# Designing a minibinder for a DivIVA domain-containing protein

The target was a DivIVA domain-containing protein from Bacillales.

Target sequence: MFSRKKEARYAAGLNFDIENVEPFLHQVSRDFLDSGFNNKEIEGILSEIHLMKEDHEQKELGTFEVIFKGKPTNIRIIAEIHIEDDSKEVVLYFYSVKKLVKKIDKLMMQIGEELY

Starting binder sequence: MKYKVKLILKRDEDGEWFIRMILRKGDSKPRLYNIPYLEEDVESMSREELIEFMKEKGQELLDNLDIDIDIDDADLEIEIEQ

Modelled complex:
């Protein structure tokens, strides 16, 4: 089905405040994808994150088909929640083809540097 | 400026080994990476072999992402979860 060369051999991840997840998914779609995440997919992602309750709980949120540079491409997202002082944050790990993961990583780097 | 690099060898929920790399520069949010699908038999390695293996995989990832960090020059922490 999939060869190892088409799937990412790594995932890029960043810690998010929950309210920043939806804007980030829209940013990925705007910046890198011909057809990105639709509203139902984003609502599903947010619902799954909301249902996660335990510190360090991990969950695969799904595999999403997008159009990257004119080609159908899968993005698989794994979430890990971190709970501190009744505040929940989420690490999102993005698995996809090498070129897309590299673009997402650079966006994550920019976001991480802007916060400090 | 030096990055702090942490490499963690751990199992996923299916029992498969992977390496997590955590990069931190100053007070910025850390960047996190998972390196799954380890072909090597990590359970047969000594601690010294594991450390070198983990550094090799981390450096390979950094090079693939065009991140200009040399792990040998970084502030490095190794964690091996059993």
């Amino acid at each position: 089905m999939f060869s190892r060369k088409k799937e990412a051999r790594y995932a890029a991840g960043l810690n998010f405040d929950i309210e920043n997840v939806e804007p980030f998914l829209h940013q990925v779609s705007r910046d890198f994808l011909d057809s990105g995440f639709n509203n139902k997919e984003i609502e599903g992602i947010l619902s799954e994150i909301h249902l996660m309750k335990e510190d360090h709980e991990q969950k695969e949120l799904g595999t999403f088909e997008v159009i990257f540079k004119g080609k159908p491409t899968n993005i698989r997202i794994i979430a890990e929640i971190h709970i501190e002082d009744d505040s929940k944050e989420v690490v999102l790990y993005f698995y996809s083809v090498k070129k897309l993961v590299k673009k997402i990583d650079k966006l994550m780097m920019q976001i991480g540097e802007e916060l400090y | 400026m030096k990055y702090k690099v942490k490499l963690i060898l751990k199992r996923d929920e299916d029992g498969e080994w992977f390496i997590r790399m955590i990069l931190r520069k100053g007070d910025s949010k850390p960047r996190l990476y998972n390196i799954p699908y380890l072909e090597e038999d990590v359970e047969s390695m000594s601690r010294e072999e594991l450390i070198e293996f983990m550094k090799e995989k981390g450096q390979e990832l950094l090079d693939n992402l065009d991140i200009d960090i040399d792990i040998d020059d970084a502030d490095l922490e190794i964690e091996i979860e059993q």

All structures and changes in binding described here came from computation, not from experiment.

## 1. K29E, L32Q and E39A

The first mutant combined K29E in a binder loop, L32Q in strand 3 and E39A in helix 1. Computed binding went down. Neither it nor the starting design had a reliable pose, so contacts could not explain the drop. The starting design remained the current lead.

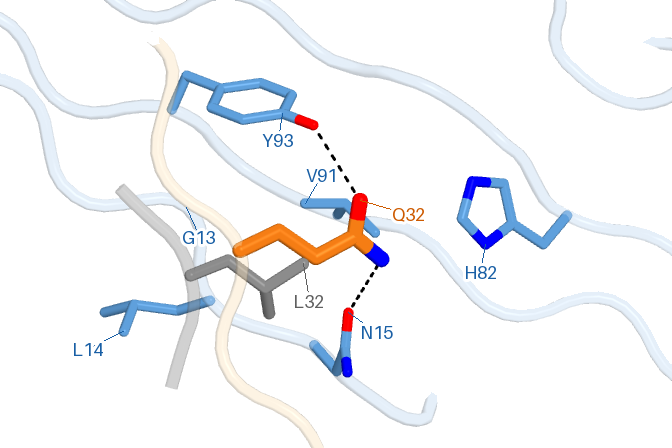
Binder L32Q near target G13, L14, N15, V91 and Y93, with the old side chain gray, the new one orange and target residues blue. In every panel, a dashed line is a polar contact in that particular model; the text follows the consensus of the predictions, so the two can differ.

## 2. Y33H and Y37Q

Replacing two binder tyrosines, through Y33H in strand 3 and Y37Q in a loop, lowered computed binding. Again there was no trustworthy pose to interpret, and both tyrosines were kept.

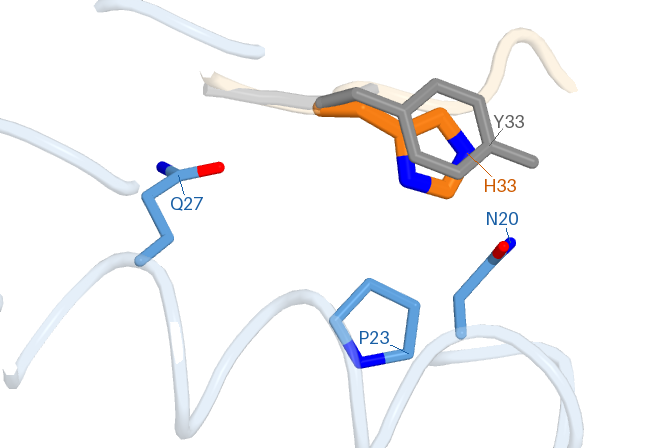
Y33H near target N20, P23 and Q27, with the old binder laid onto the new pose.

## 3. K29R and E60D

With K29R in the loop and E60D in helix 2, computed binding went up. A credible pose emerged, in which binder R29 grazed target N15 and G112, while binder D60 made no lasting contact. Arginine offers more hydrogen-bond donors than lysine, but the substitutions were not tested separately. This mutant became the current lead.

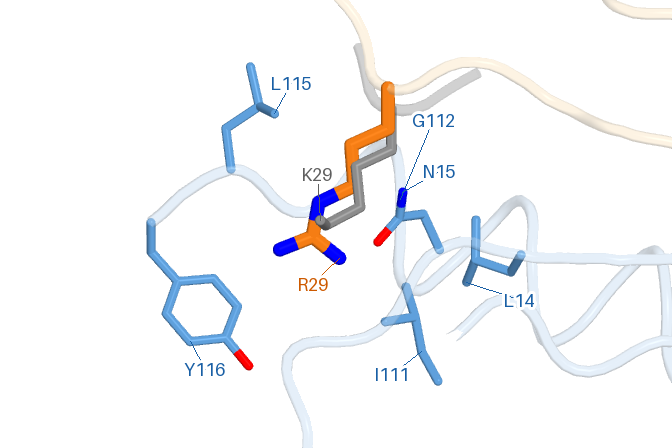
K29R beside target L14, N15, G112 and Y116.

## 4. Y33K, L61Q and D66E

The next mutant carried Y33K, L61Q in helix 2 and D66E in a loop. Computed binding fell sharply. In the current lead, binder Y33 lay against target A12 and D105, hydrogen-bonding to the latter. Binder L61 rested on target Y10, and binder D66 formed a salt bridge with target K102. The mutant had no dependable pose, perhaps because two packing side chains had become flexible and polar, and it was dropped.

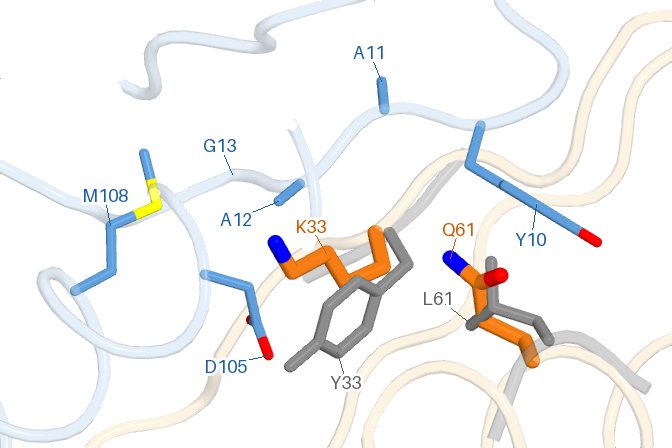
Y33K and L61Q near target Y10, A12 and D105, with the mutant laid onto the earlier pose.

## 5. E13F

The single loop substitution E13F raised computed binding greatly. Binder E13 had sat near target E60, a like charge, whereas F13 only brushed target Q58 and R76. Relief of repulsion therefore probably mattered more than new packing.

The pose also shifted. Binder D12 gained a salt bridge to target R9, and binder R29 settled against target Y116. Binder N34 moved from target Y93 to A11, and binder P36 left target Y95. This mutant became the current lead.

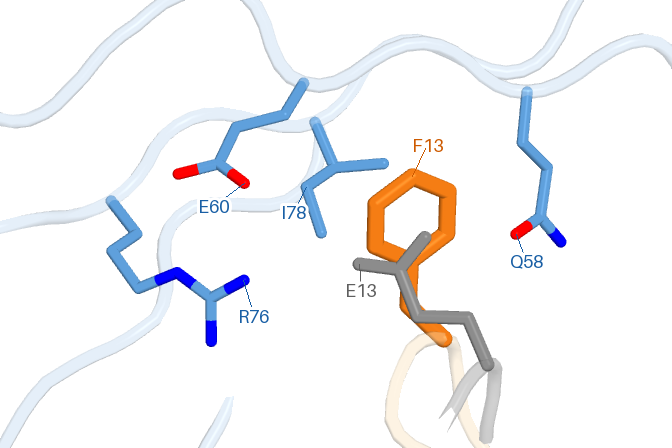
E13F near target Q58, E60 and R76, with the old binder laid onto the new pose.

## 6. R31N and L38F

Pairing R31N in strand 3 with L38F in a loop sent computed binding far down. Binder R31 had formed a salt bridge with target D105 and lain against M109, while binder L38 had contacted target K6. Asparagine lacks arginine's reach and charge, a plausible reason that no reliable pose remained, although L38F may have contributed. Neither was kept.

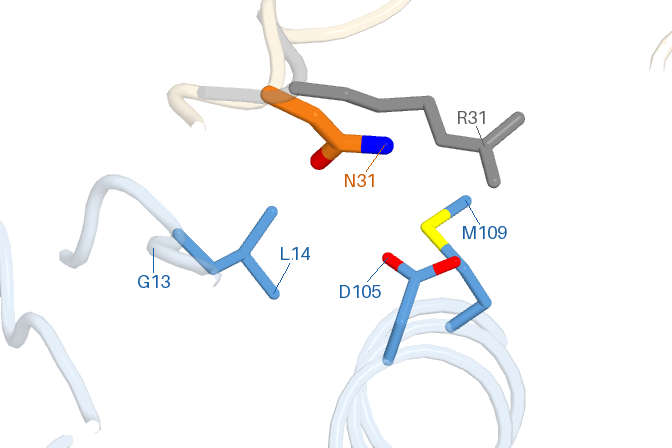
R31N near target D105 and M109, with the mutant laid onto the earlier pose.

## 7. R29F and I35V

R29F was tried with I35V in strand 3, and computed binding dropped steeply. Binder R29 had made a hydrogen bond to target N15, a salt bridge to D17 and a packing contact with Y116. Phenylalanine can offer only the packing. Binder I35 had merely skimmed target Y10, so R29F was the likelier cause. The mutant lacked a credible pose and was discarded.

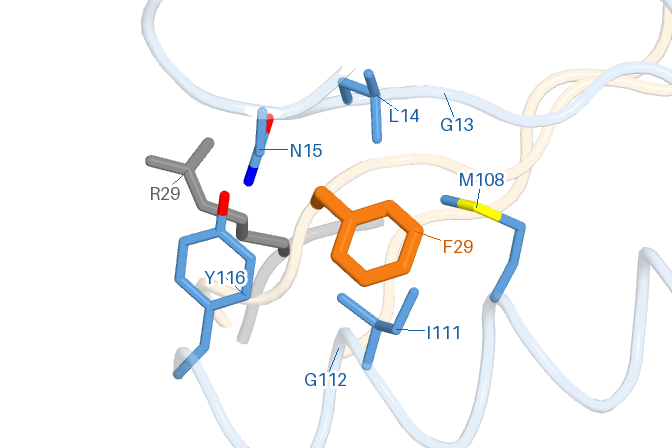
R29F near target L14, N15 and Y116.

## 8. L32H, N34H and Y37V

Together, L32H, N34H in strand 3 and Y37V left computed binding about level. Binder positions 32 and 34 kept their backbone hydrogen bonds to target G13 and A11, pairing strand with strand. Binder H32 traded contact with target L14 for a hydrogen bond to N15, and binder H34 added packing on target Y93 and Y95. However, binder R29 lost its bond to target N15, and binder R20 left target Y93. Gains and losses may have cancelled, and the current lead stood.

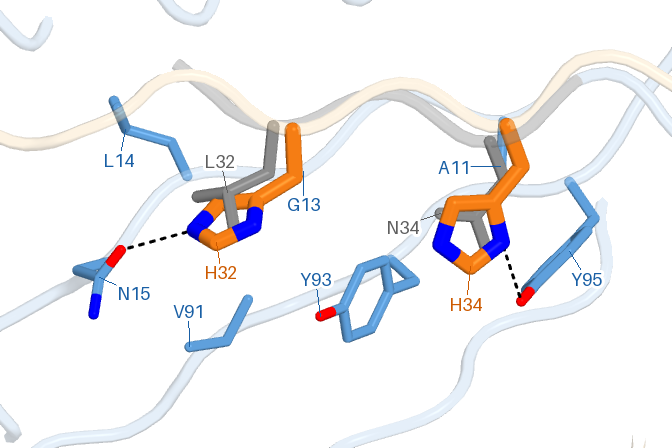
L32H and N34H beside target A11, G13, N15, Y93 and Y95.

## 9. L32H, Y33F and N34H

When L32H and N34H were combined with Y33F instead, computed binding went down heavily. The histidines behaved much as before, and the same binder R20 and R29 contacts disappeared. Binder F33 still packed against target A12 and D105 but had no hydroxyl to bond with D105. That loss may have mattered, but this mutant also lacked Y37V, so the cause was not isolated. It was set aside.

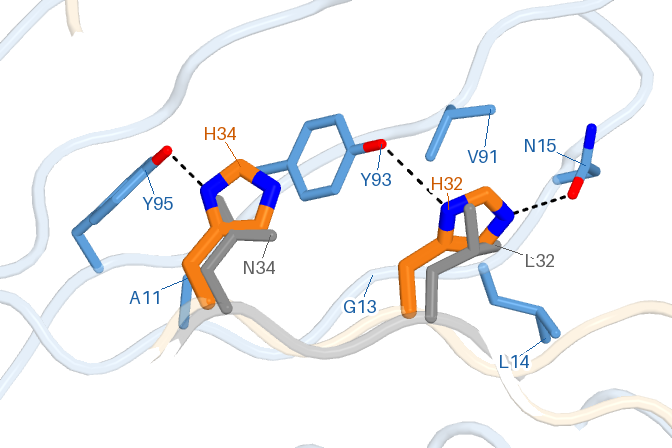
L32H and N34H near target G13, N15, V91, Y93 and Y95.

## 10. D14V and E16L

D14V in a loop and E16L in strand 2 produced a large fall in computed binding. Binder D14 had formed a salt bridge with target R9, and binder E16 had lightly touched target K5 and R9. Neither hydrophobic replacement held a contact. Binder D12 also lost target R9, and binder L38 lost K6. This basic stretch of the target appeared to favor acidic partners, and both acids stayed.

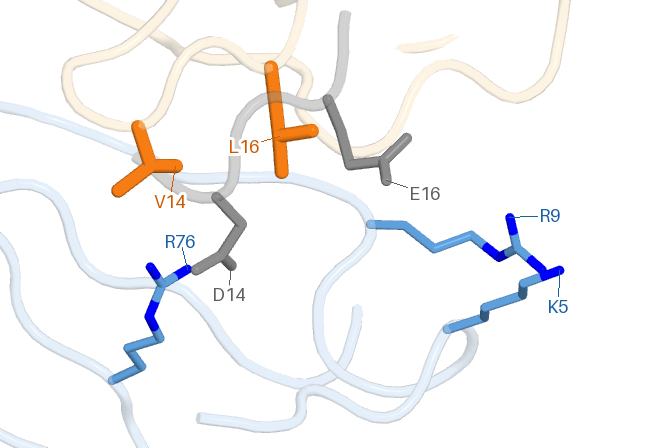
D14V and E16L near target K5, R9 and R76.

## 11. D14E and R31G

Computed binding was much lower with D14E and R31G, and no reliable pose remained. Glutamate preserved the charge that had paired with target R9. Glycine, however, removed the side chain that had reached target D105 and M109, and it tends to destabilize strands. As in mutant 6, losing binder R31 was the probable, though unproven, cause. The current lead was unchanged.

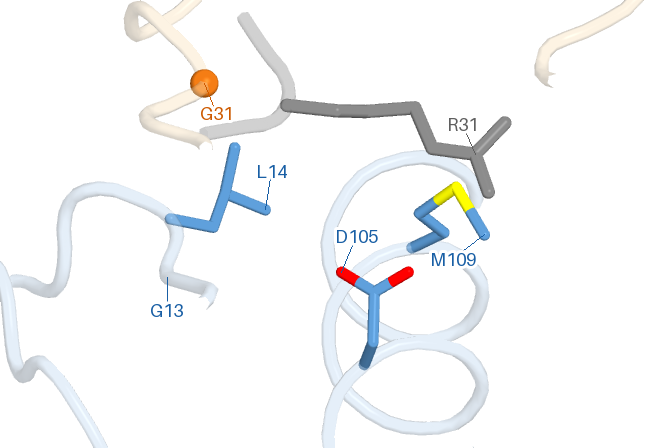
R31G near target D105 and M109.

## 12. N34H, Y37V and N64F

N34H and Y37V returned alongside N64F in helix 2, and computed binding rose. Binder H34 kept asparagine's hydrogen bonds to target A11 and Y95 while adding packing on Y93 and Y95. Binder F64 extended its position's packing from target K98 to K99 and K102; an aromatic ring suits the long hydrocarbon stems of lysines.

Binder V37 grazed target R9, and binder W17 gained a backbone hydrogen bond to it. Binder R20 lost target Y93, and binder D60 lost a salt bridge to target K98. No substitution could be credited alone, and all three entered the current lead.

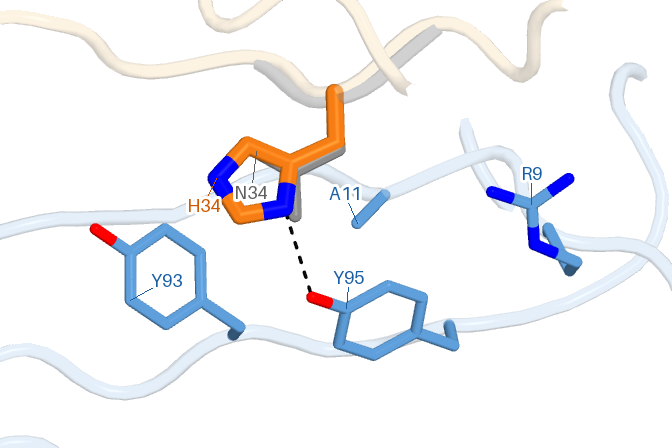
N34H beside target R9, A11, Y93 and Y95.

## 13. L32H

On its own, L32H made little difference to computed binding. Binder H32 kept the backbone bond to target G13, added packing on V91 and hydrogen-bonded to N15. Binder R29 again lost its bond to target N15, suggesting that one partner simply replaced another. Leucine was retained.

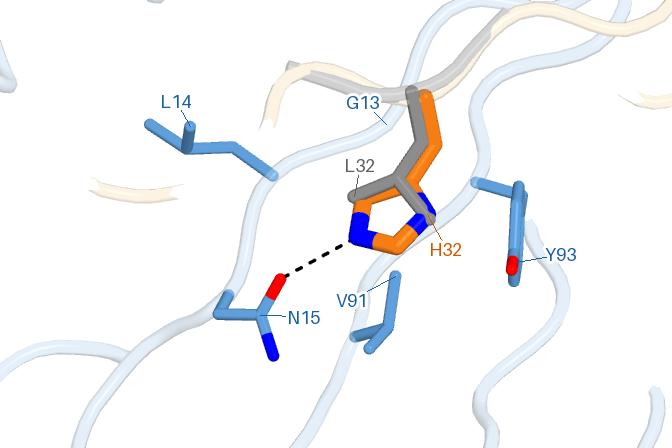
L32H beside target G13, N15, V91 and Y93.

## 14. M1S

After M1S at the binder's N-terminus, computed binding held steady. Neither side chain made lasting contact with the target, and the substitution was not carried forward.

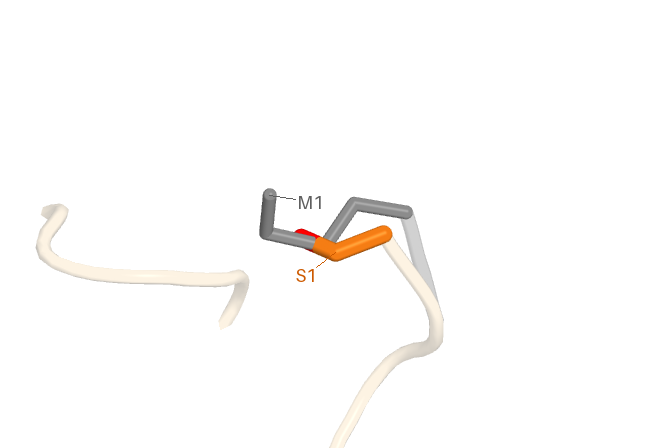
M1S, with no target residue close enough to be drawn.

## 15. L32H and Y33F

Combining L32H with Y33F left computed binding essentially unchanged. Binder H32 again took over target N15 from binder R29, and binder F33 kept its packing without the hydrogen bond to target D105. The hydroxyl was thus dispensable here, so its loss could not fully explain mutant 9. Perhaps binder V37 and F64, absent there, made the interface more tolerant. The current lead stayed.

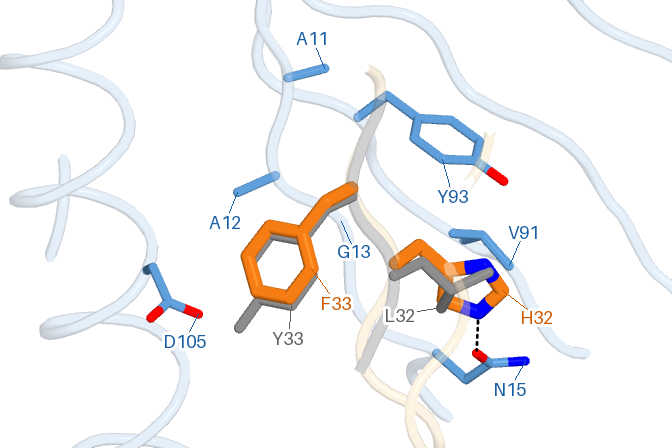
L32H and Y33F near target A12, G13, N15, Y93 and D105.

## 16. D12P and L61A

D12P in strand 1 and L61A in helix 2 drove computed binding far down. Proline removed the salt bridge to target R9 and may have distorted the strand, while alanine no longer reached target Y10. Binder F64 also lost target K99. New contacts from binder L65 to target D105 and binder D66 to target K106 evidently did not compensate, and the mutant was dropped.

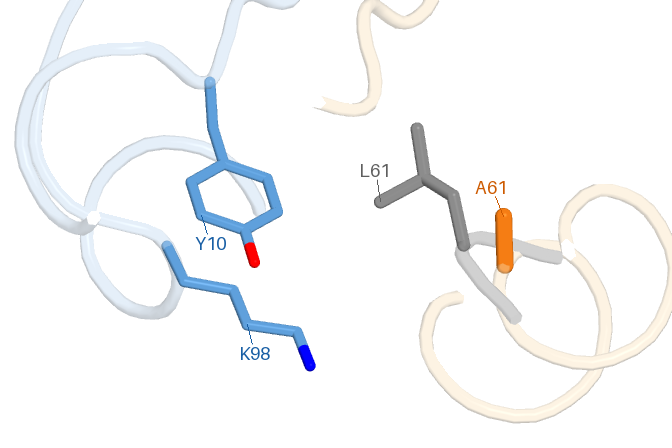
L61A near target Y10 and K98.

## 17. W17Q, Y33H and H34W

W17Q in strand 2, with Y33H and H34W, cut computed binding severely. Yet binder Q17 kept the backbone bond to target R9, and binder H33 kept tyrosine's contacts while adding a bond to the backbone of target A11. Binder W34 retained its packing but lost the hydrogen bond to target Y95. These contacts did not explain so large a fall; removing W17 may have disturbed the binder's own packing. The substitutions were not kept.

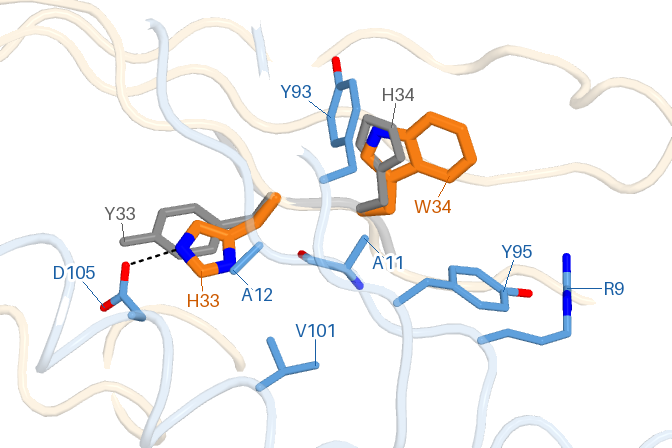
Y33H and H34W near target A11, A12, Y93, Y95 and D105.

## What the predictions favor

The best design was mutant 12, carrying E13F, K29R, N34H, Y37V, E60D and N64F. Its interface was confidently modelled, and its computed binding was far above that of the start.

Final binder sequence: MKYKVKLILKRDFDGEWFIRMILRKGDSRPRLYHIPVLEEDVESMSREELIEFMKEKGQDLLDFLDIDIDIDDADLEIEIEQ

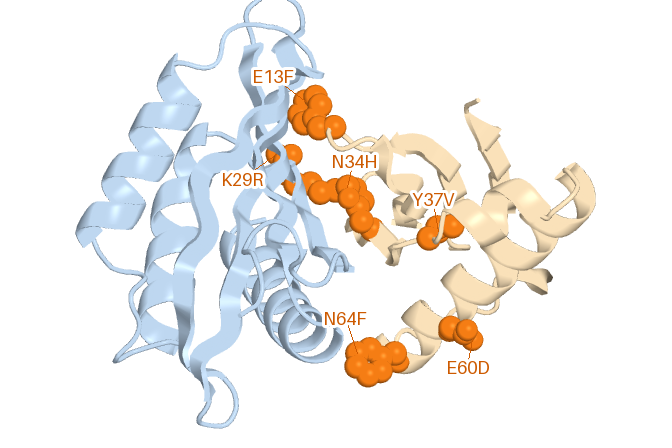
The final complex, with the target pale blue, the binder pale orange and side chains that differ from the start as orange spheres.

The predictions favored a binder strand paired with target A11 and G13 through the backbones of positions 34 and 32. Leucine or histidine served at binder position 32. Position 33 suited tyrosine, or phenylalanine in the final background, against target A12 and D105. At position 34, histidine both packed against and hydrogen-bonded to target Y95.

Around this strand, the predictions favored complementary charge: binder R29 by target D17 and E89, R31 by target D105, D66 by target K102, and acids at binder positions 12, 14 and 16 near target R9. Hydrophobic packing came from binder L61 on target Y10 and F64 on target K98, K99 and K102.

The clearest feature to avoid was an acid at binder position 13, near target E60. Computed binding also fell steeply in mutants that removed R29, R31 or the acids near target R9, or replaced L61 or W17, although each of those changes was tested only in combination with others.